The target is a GAF domain-containing protein from Actinomycetota.

Target sequence: MNQPRDAAGELSDGEERAEARDDQHDALDRLSAALVEIERFVARSGWDQPSRLFALVPTAELLAAEPALGDQLVVNTADQLSSVEQDDFHPGSDLLEGLATIGWPDTVAGAAITTERTFLPADVEDQIPDDPDKAAEFVATHPRHEEIRVVVGVMRDGTHYGVARLASKPDDLLAGDNLVPALTSALARTFHWGENEES

Starting minibinder: GYHNLTPEQRALLRRFIAWLEERGYNGFLEEDEEPEPPDIYDYMIAFVYNPEKGVWLEESEERVEELFRRFLAEQ

Backbone model:
Amino acid sequence: MNQPRDAAGELSDGEERAEARDDQHDALDRLSAALVEIERFVARSGWDQPSRLFALVPTAELLAAEPALGDQLVVNTADQLSSVEQDDFHPGSDLLEGLATIGWPDTVAGAAITTERTFLPADVEDQIPDDPDKAAEFVATHPRHEEIRVVVGVMRDGTHYGVARLASKPDDLLAGDNLVPALTSALARTFHWGENEES
Amino acid sequence: GYHNLTPEQRALLRRFIAWLEERGYNGFLEEDEEPEPPDIYDYMIAFVYNPEKGVWLEESEERVEELFRRFLAEQ
């Protein structure tokens, strides 16, 4: 029996290697690009913002559902993601508890969240009070305090990434694989929320 | 920046970031650098959470270099 051929009439050896290599890199690149766009969008409103939640939807699927958006959306790659802000997301003081109530329809391929944090250089750690309330005030009033905006994203396929911007270096964008592990985990659970807890 | 790294550099960076996270750090790659780094850790910033005080701290460049050398020795 002859081996089946693909549409091109050849074995897909090169396509298999490119597909396997490109699957991992494309997924991360796609997520990374969406997170950069989100950070730059949020940055227009400056600092002292609440945490903001975004759905990540394949742009092609969004355009198929709403063709009129073609005038507003630029598709640079076949797998490009569009972000859709969840304007009704108001997590209160506990961001992780706020995320525990979130679930997504099947059309949402990923989610992203923005949050701001304050920090100090490690060389002042010994000066920071042990009491958490006094430590928070010490950090907030310290002349070397810095603010960072973090954007964390998770895809339904398990891909995750983060980008960040320091208030003191507004032209620089940072990137990291798991910037806030508890937040990454909480965001990932929004894709599993309905499977176990709604029944 | 991260988007300008080669696939090999991204894989190494991802392993280093994972190694850091297992040890209580968060690693960031600084995006504003031009794409000709002699050592990937020259663009890394590492943060650590102090749970007793509830604060985030940024590690020095010397500490990041030390962490990277330990990571390589364990590979």

All structures and binding effects described here are computed, not measured.

## Candidate 1: position 30

As a variant of the starting design, the first parent, E to D at position 30 is a weaker predicted binder. E30, on the binder's first strand, only grazes target L173 and L174. The shorter aspartate yields no reliable complex, and such light contacts leave the loss unexplained.

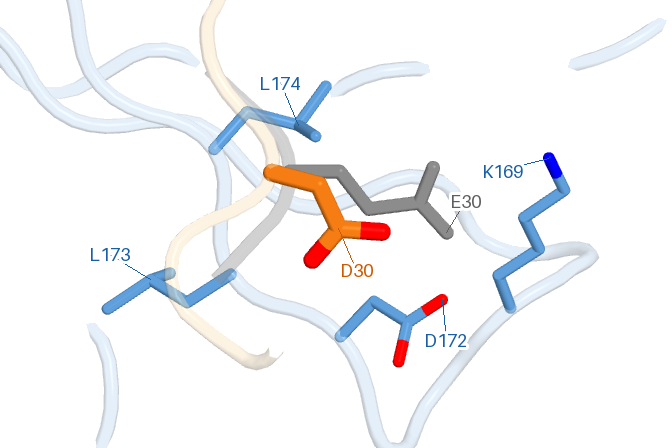
E to D at position 30, with the old side chain gray, the new one orange, and target K169, D172, L173 and L174 blue. Dashes in these pictures mark polar contacts in a single prediction; the text goes by what most predictions agree on, which may be fewer bonds.

## Candidate 2: position 55

By prediction, V to R at position 55 is a large loss for binding. V55, on the third strand, rests against target I128 and V139. The variant cannot be placed with confidence, probably because a long, charged side chain suits this nonpolar patch poorly.

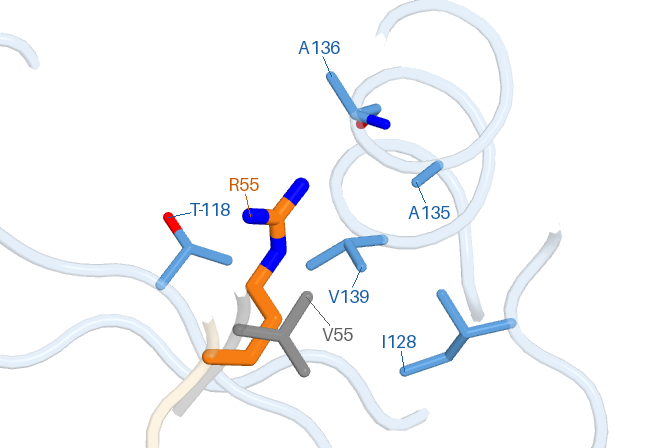
V to R at position 55, with target I128, A135 and V139.

## Candidate 3: position 47

In the modelled complex, F to V at position 47 binds far less favorably than the parent. The ring of F47, on the second strand, lies against target F119 and I148. Valine presumably cannot fill that space, and no dependable binding arrangement emerges.

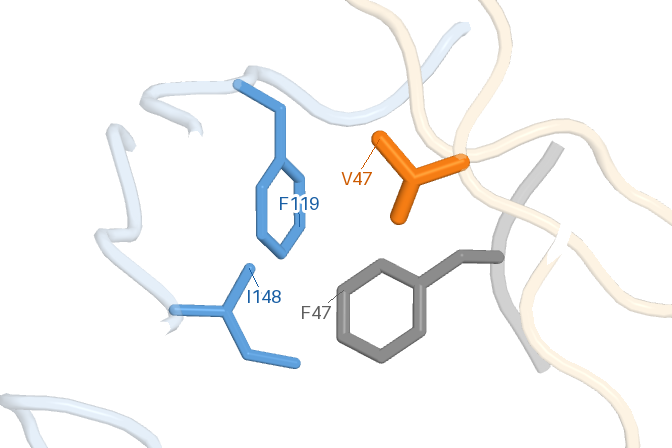
F to V at position 47, with target F119 and I148.

## Candidate 4: position 57

Changing L to V at position 57 gives a much weaker predicted binder. From the third strand, L57 meets target L120, A122 and E125. Valine is also nonpolar, yet leaves the docking uncertain, suggesting that shape matters here.

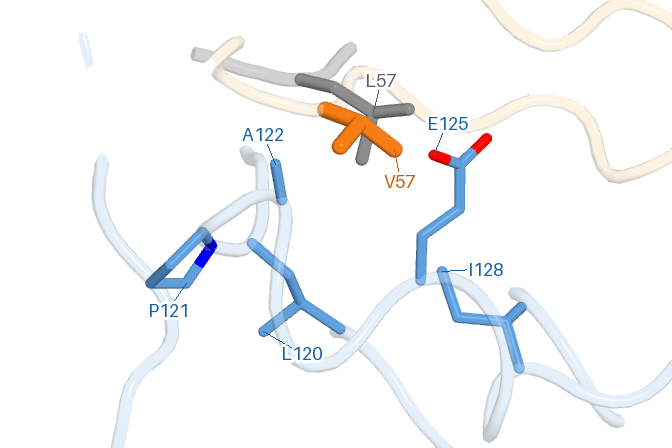
L to V at position 57, with target L120, A122 and E125.

## Candidate 5: position 26

As computed, N to E at position 26 is a gain for binding. N26, on the first strand, brushes target N178 through P181. Glutamate settles against P181 and forms a salt bridge with target R117, a charge pairing that likely explains the gain. This candidate becomes the parent.

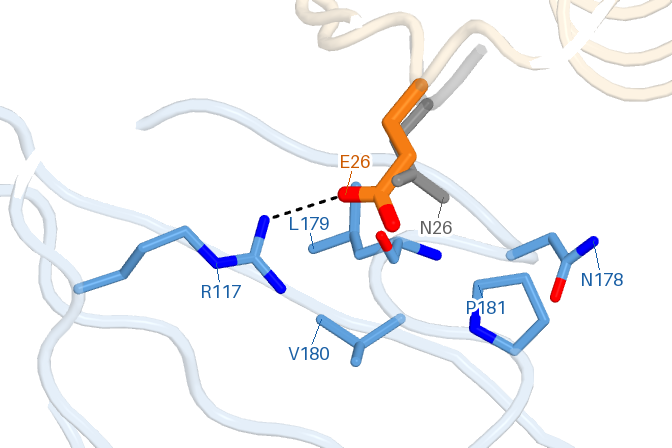
N to E at position 26, with target R117 and P181.

## Candidate 6: position 56

In the model, W to V at position 56 binds much less favorably. W56, on the third strand, leans on target R117 and F119 while its backbone hydrogen-bonds to that of target L120. Valine gives no trustworthy complex, plausibly for lack of the broad aromatic face.

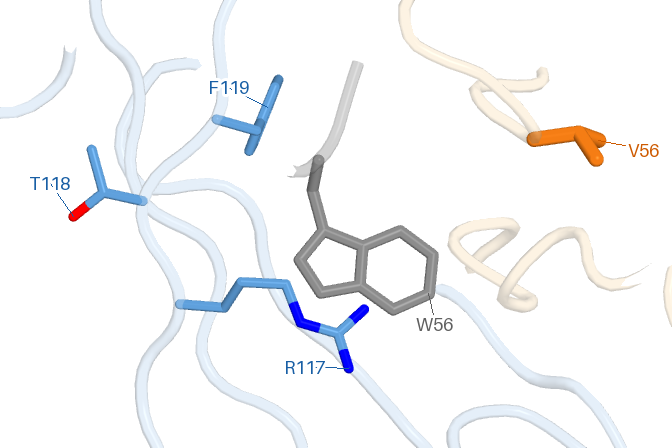
W to V at position 56, with target R117, T118 and F119.

## Candidate 7: position 31

As a variant of the parent, E to I at position 31 is a stronger predicted binder. This loop residue keeps its backbone hydrogen bond with target L173 and its contact with target A175. Isoleucine also packs against L173, suggesting that a nonpolar side chain makes better use of this surface. The replacement is carried forward.

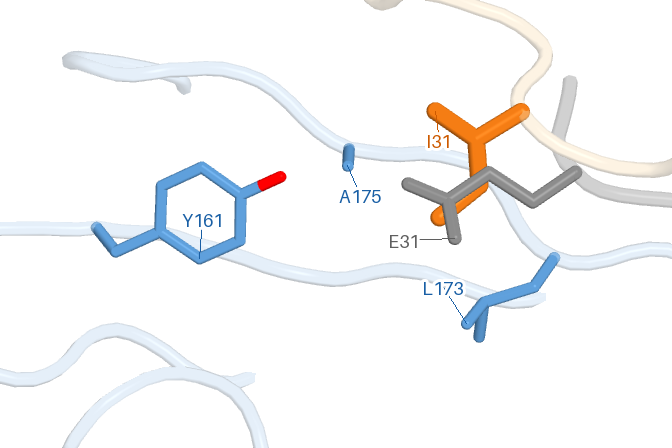
E to I at position 31, with target Y161, L173 and A175.

## Candidate 8: position 45

By calculation, I to A at position 45 is a major loss for binding. I45, on the second strand, touches target L174, whereas alanine makes no lasting contact, probably being too short. Binder K53 also stops packing against target D130.

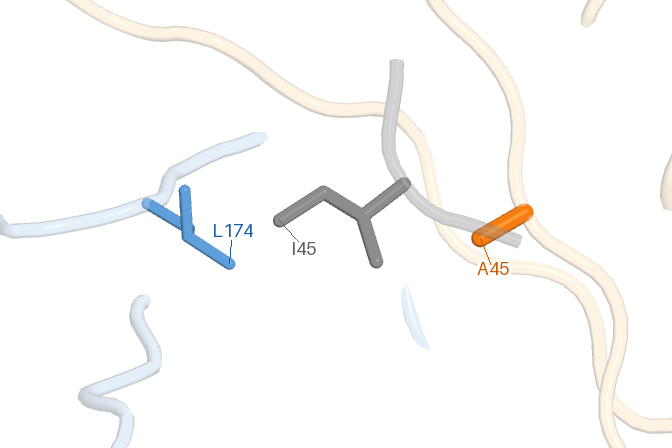
I to A at position 45, with target L174.

## Candidate 9: position 57

In the computed complex, L to W at position 57 binds far less favorably than the parent. Leucine fits against target L120, A122 and E125, but with tryptophan the binder has no well-defined placement. Since smaller valine also loses, the site appears selective for leucine's size and shape.

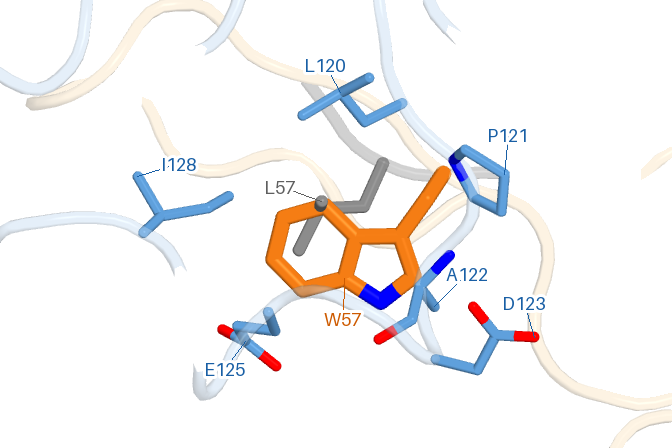
L to W at position 57, with target L120, A122 and E125.

## Candidate 10: position 56

Changing W to Y at position 56 makes a weaker predicted binder. Tyrosine preserves the contacts with target R117 and F119 and the backbone bond to L120, although packing between binder K53 and target D130 is lost. The penalty is milder than with valine, so a smaller aromatic ring seems a partial substitute.

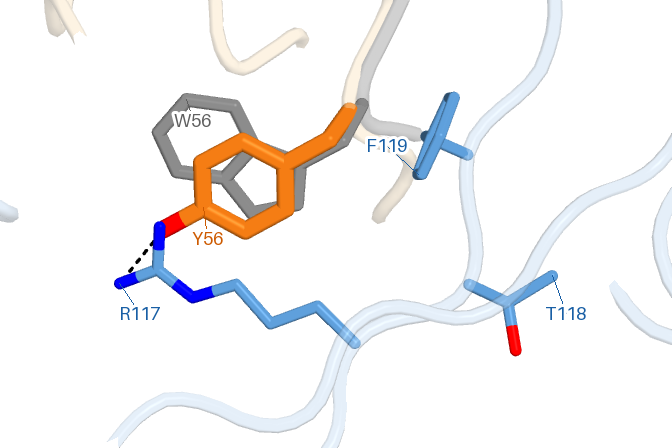
W to Y at position 56, with target R117, T118 and F119.

## Candidate 11: position 27

As modelled, G to K at position 27 is a heavy loss for binding. Either residue only skims target L179, so contacts do not explain the result. The first strand may need glycine's small size or backbone freedom here.

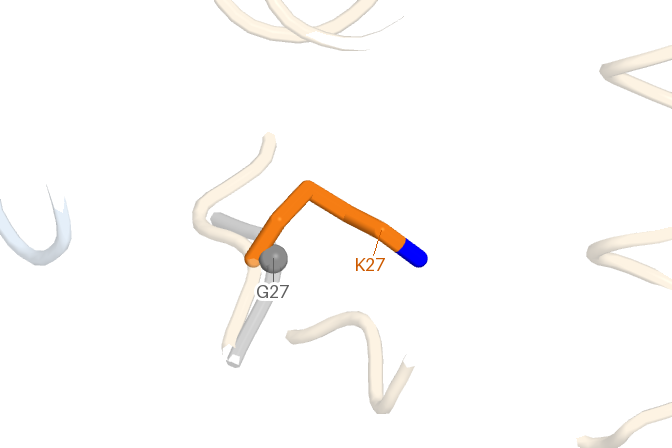
G to K at position 27, with no target residue near enough to draw.

## Candidate 12: position 32

In the predicted complex, D to F at position 32 binds less favorably. D32, in a binder loop, touches target D172 and L173 and hydrogen-bonds to the L173 backbone. Phenylalanine removes the like charge beside D172 but exchanges those contacts for packing against target L174. The lost polar bond and fit may outweigh any relief of repulsion.

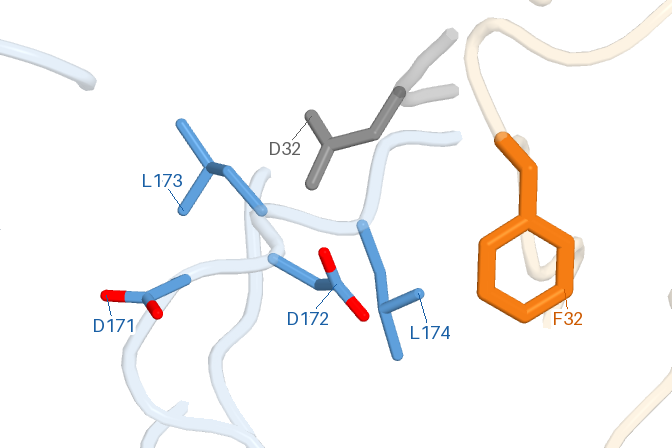
D to F at position 32, with target D172, L173 and L174.

## Candidate 13: position 56

The variant with W to Q at position 56 is a far weaker predicted binder. Tryptophan's packing against target R117 and F119 gives way to an unresolved binding mode. Taken with valine and tyrosine, polar glutamine points to a preference for a large aromatic surface.

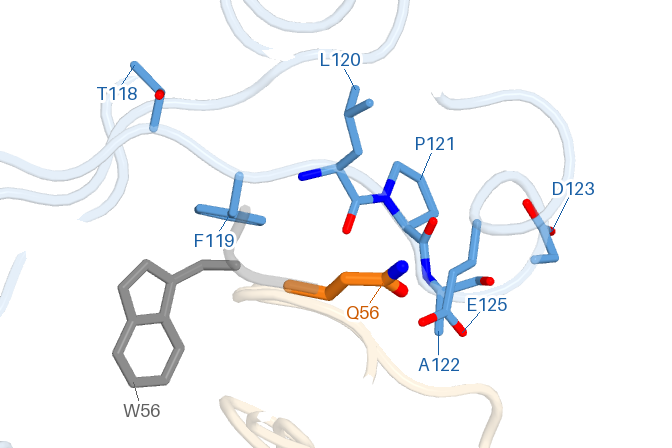
W to Q at position 56, with target T118, F119 and L120.

## Candidate 14: position 58

By prediction, E to W at position 58 is a large loss for binding. This third-strand residue retains its contact with target F119 and backbone bonds to L120 and A122, and now also reaches P121. Elsewhere, binder E26 parts from target P181, binder E30 parts from target L174, and binder I31 loses its backbone bond to target L173. Accommodating the bulky ring may shift the binder, loosening the first strand and the loop after it.

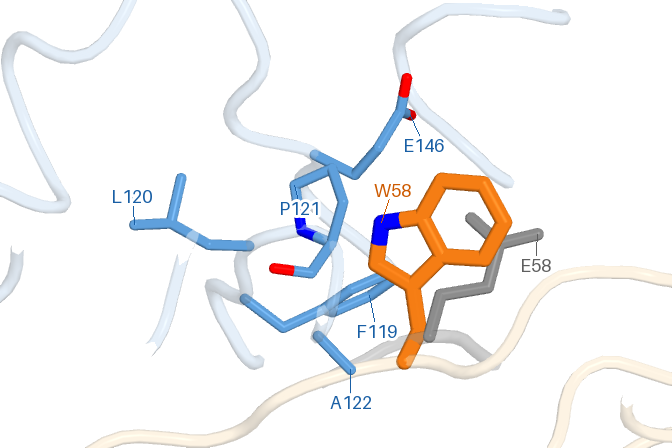
E to W at position 58, with target F119, P121 and E146.

## Candidate 15: position 44

In the modelled complex, M to V at position 44 binds more favorably than the parent and succeeds it. Neither side chain holds a steady contact with the target, and the new proximity of binder E30 to like-charged target D172 does not explain a gain. Valine's preference for strands may help support the second strand, where it sits.

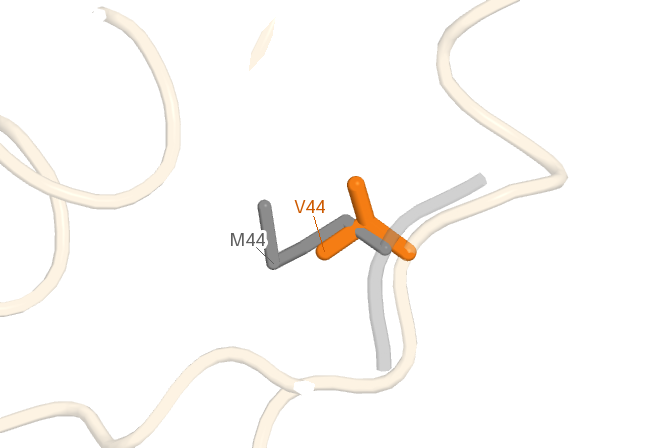
M to V at position 44, with no target residue near enough to draw.

## Candidate 16: position 52

As a variant of the parent, E to R at position 52 is predicted to bind about equally well. E52, in a binder loop, lightly touches target D130 and P132. Arginine makes a salt bridge with D130, and binder E58 no longer sits near like-charged target E146. The bridge may add little because binder K53 already pairs with D130. The parent is retained.

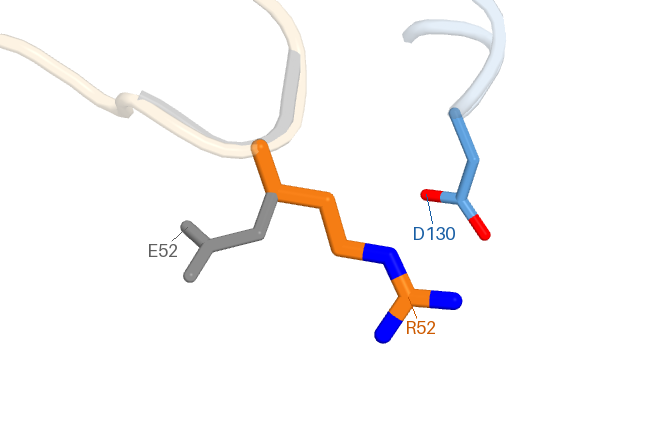
E to R at position 52, with target D130.

## Candidate 17: position 53

As computed, K to E at position 53 is a severe loss for binding. This loop lysine hydrogen-bonds to the backbones of target E125 and I128, lies against I128 and D130, and forms a salt bridge with D130. Glutamate keeps no stable contact, and the binder docks differently. Repulsion from D130 and the loss of a hydrogen-bond donor are likely causes.

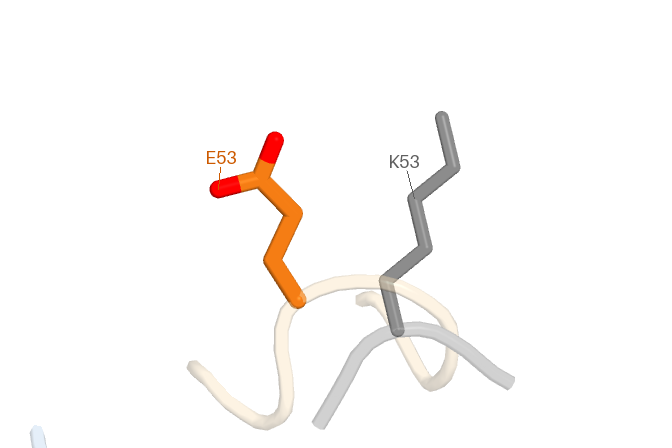
K to E at position 53, with no target residue drawn.

## Candidate 18: position 32

In the model, D to N at position 32 binds about as favorably as the parent, which stays in place. Asparagine keeps the contacts with target D172 and L173 and makes a hydrogen bond to the L173 backbone that the current parent lacks. Binder E58 also ceases to lie near target E146. Alongside phenylalanine, this suggests that a small polar side chain matters more than its charge.

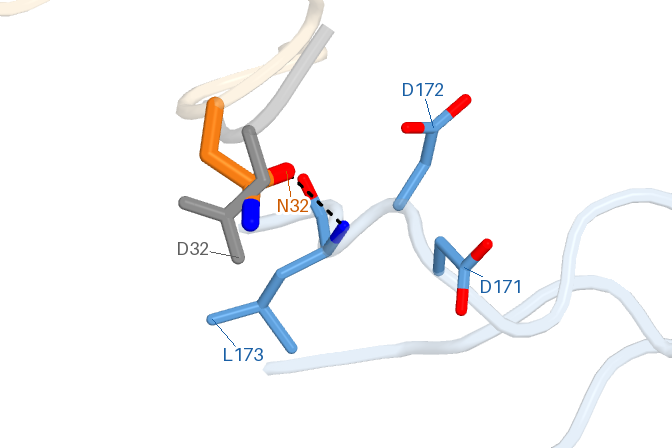
D to N at position 32, with target D171, D172 and L173.

## What the target wants from a binder

The best design overall is candidate 15, which combines N to E at position 26, E to I at position 31 and M to V at position 44. Its predicted binding is far better than that of the starting design, and its interface is modelled with confidence.

Final sequence: GYHNLTPEQRALLRRFIAWLEERGYEGFLEIDEEPEPPDIYDYVIAFVYNPEKGVWLEESEERVEELFRRFLAEQ

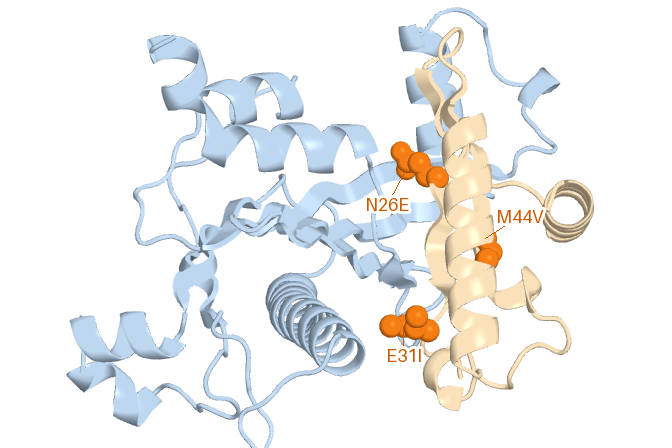
The final complex, with the target pale blue, the binder pale orange, and side chains that differ from the start as orange spheres.

The predictions favor backbone pairing along two stretches of the target: binder L29 and I31 with target A175 and L173, and binder W56 and E58 with target L120 and A122. Nonpolar side chains build on this frame. The binder does best with aromatic F47 and W56 against target F119, and with aliphatic I31, I45, V55 and L57. Binder F28 also covers a nonpolar patch around target I148 and L174, though no candidate tests it.

Among polar contacts, the predictions favor an acid at binder position 26, facing target R117, and lysine at 53, facing target D130. Aspartate and asparagine serve about equally at 32. Glycine at 27 and valine at 44 are preferred despite little direct contact.

The predictions argue against shrinking the nonpolar anchors, shortening E30, putting a long positive side chain at 27 or 55, reversing the charge at 53, or introducing bulky rings at 32, 57 or 58.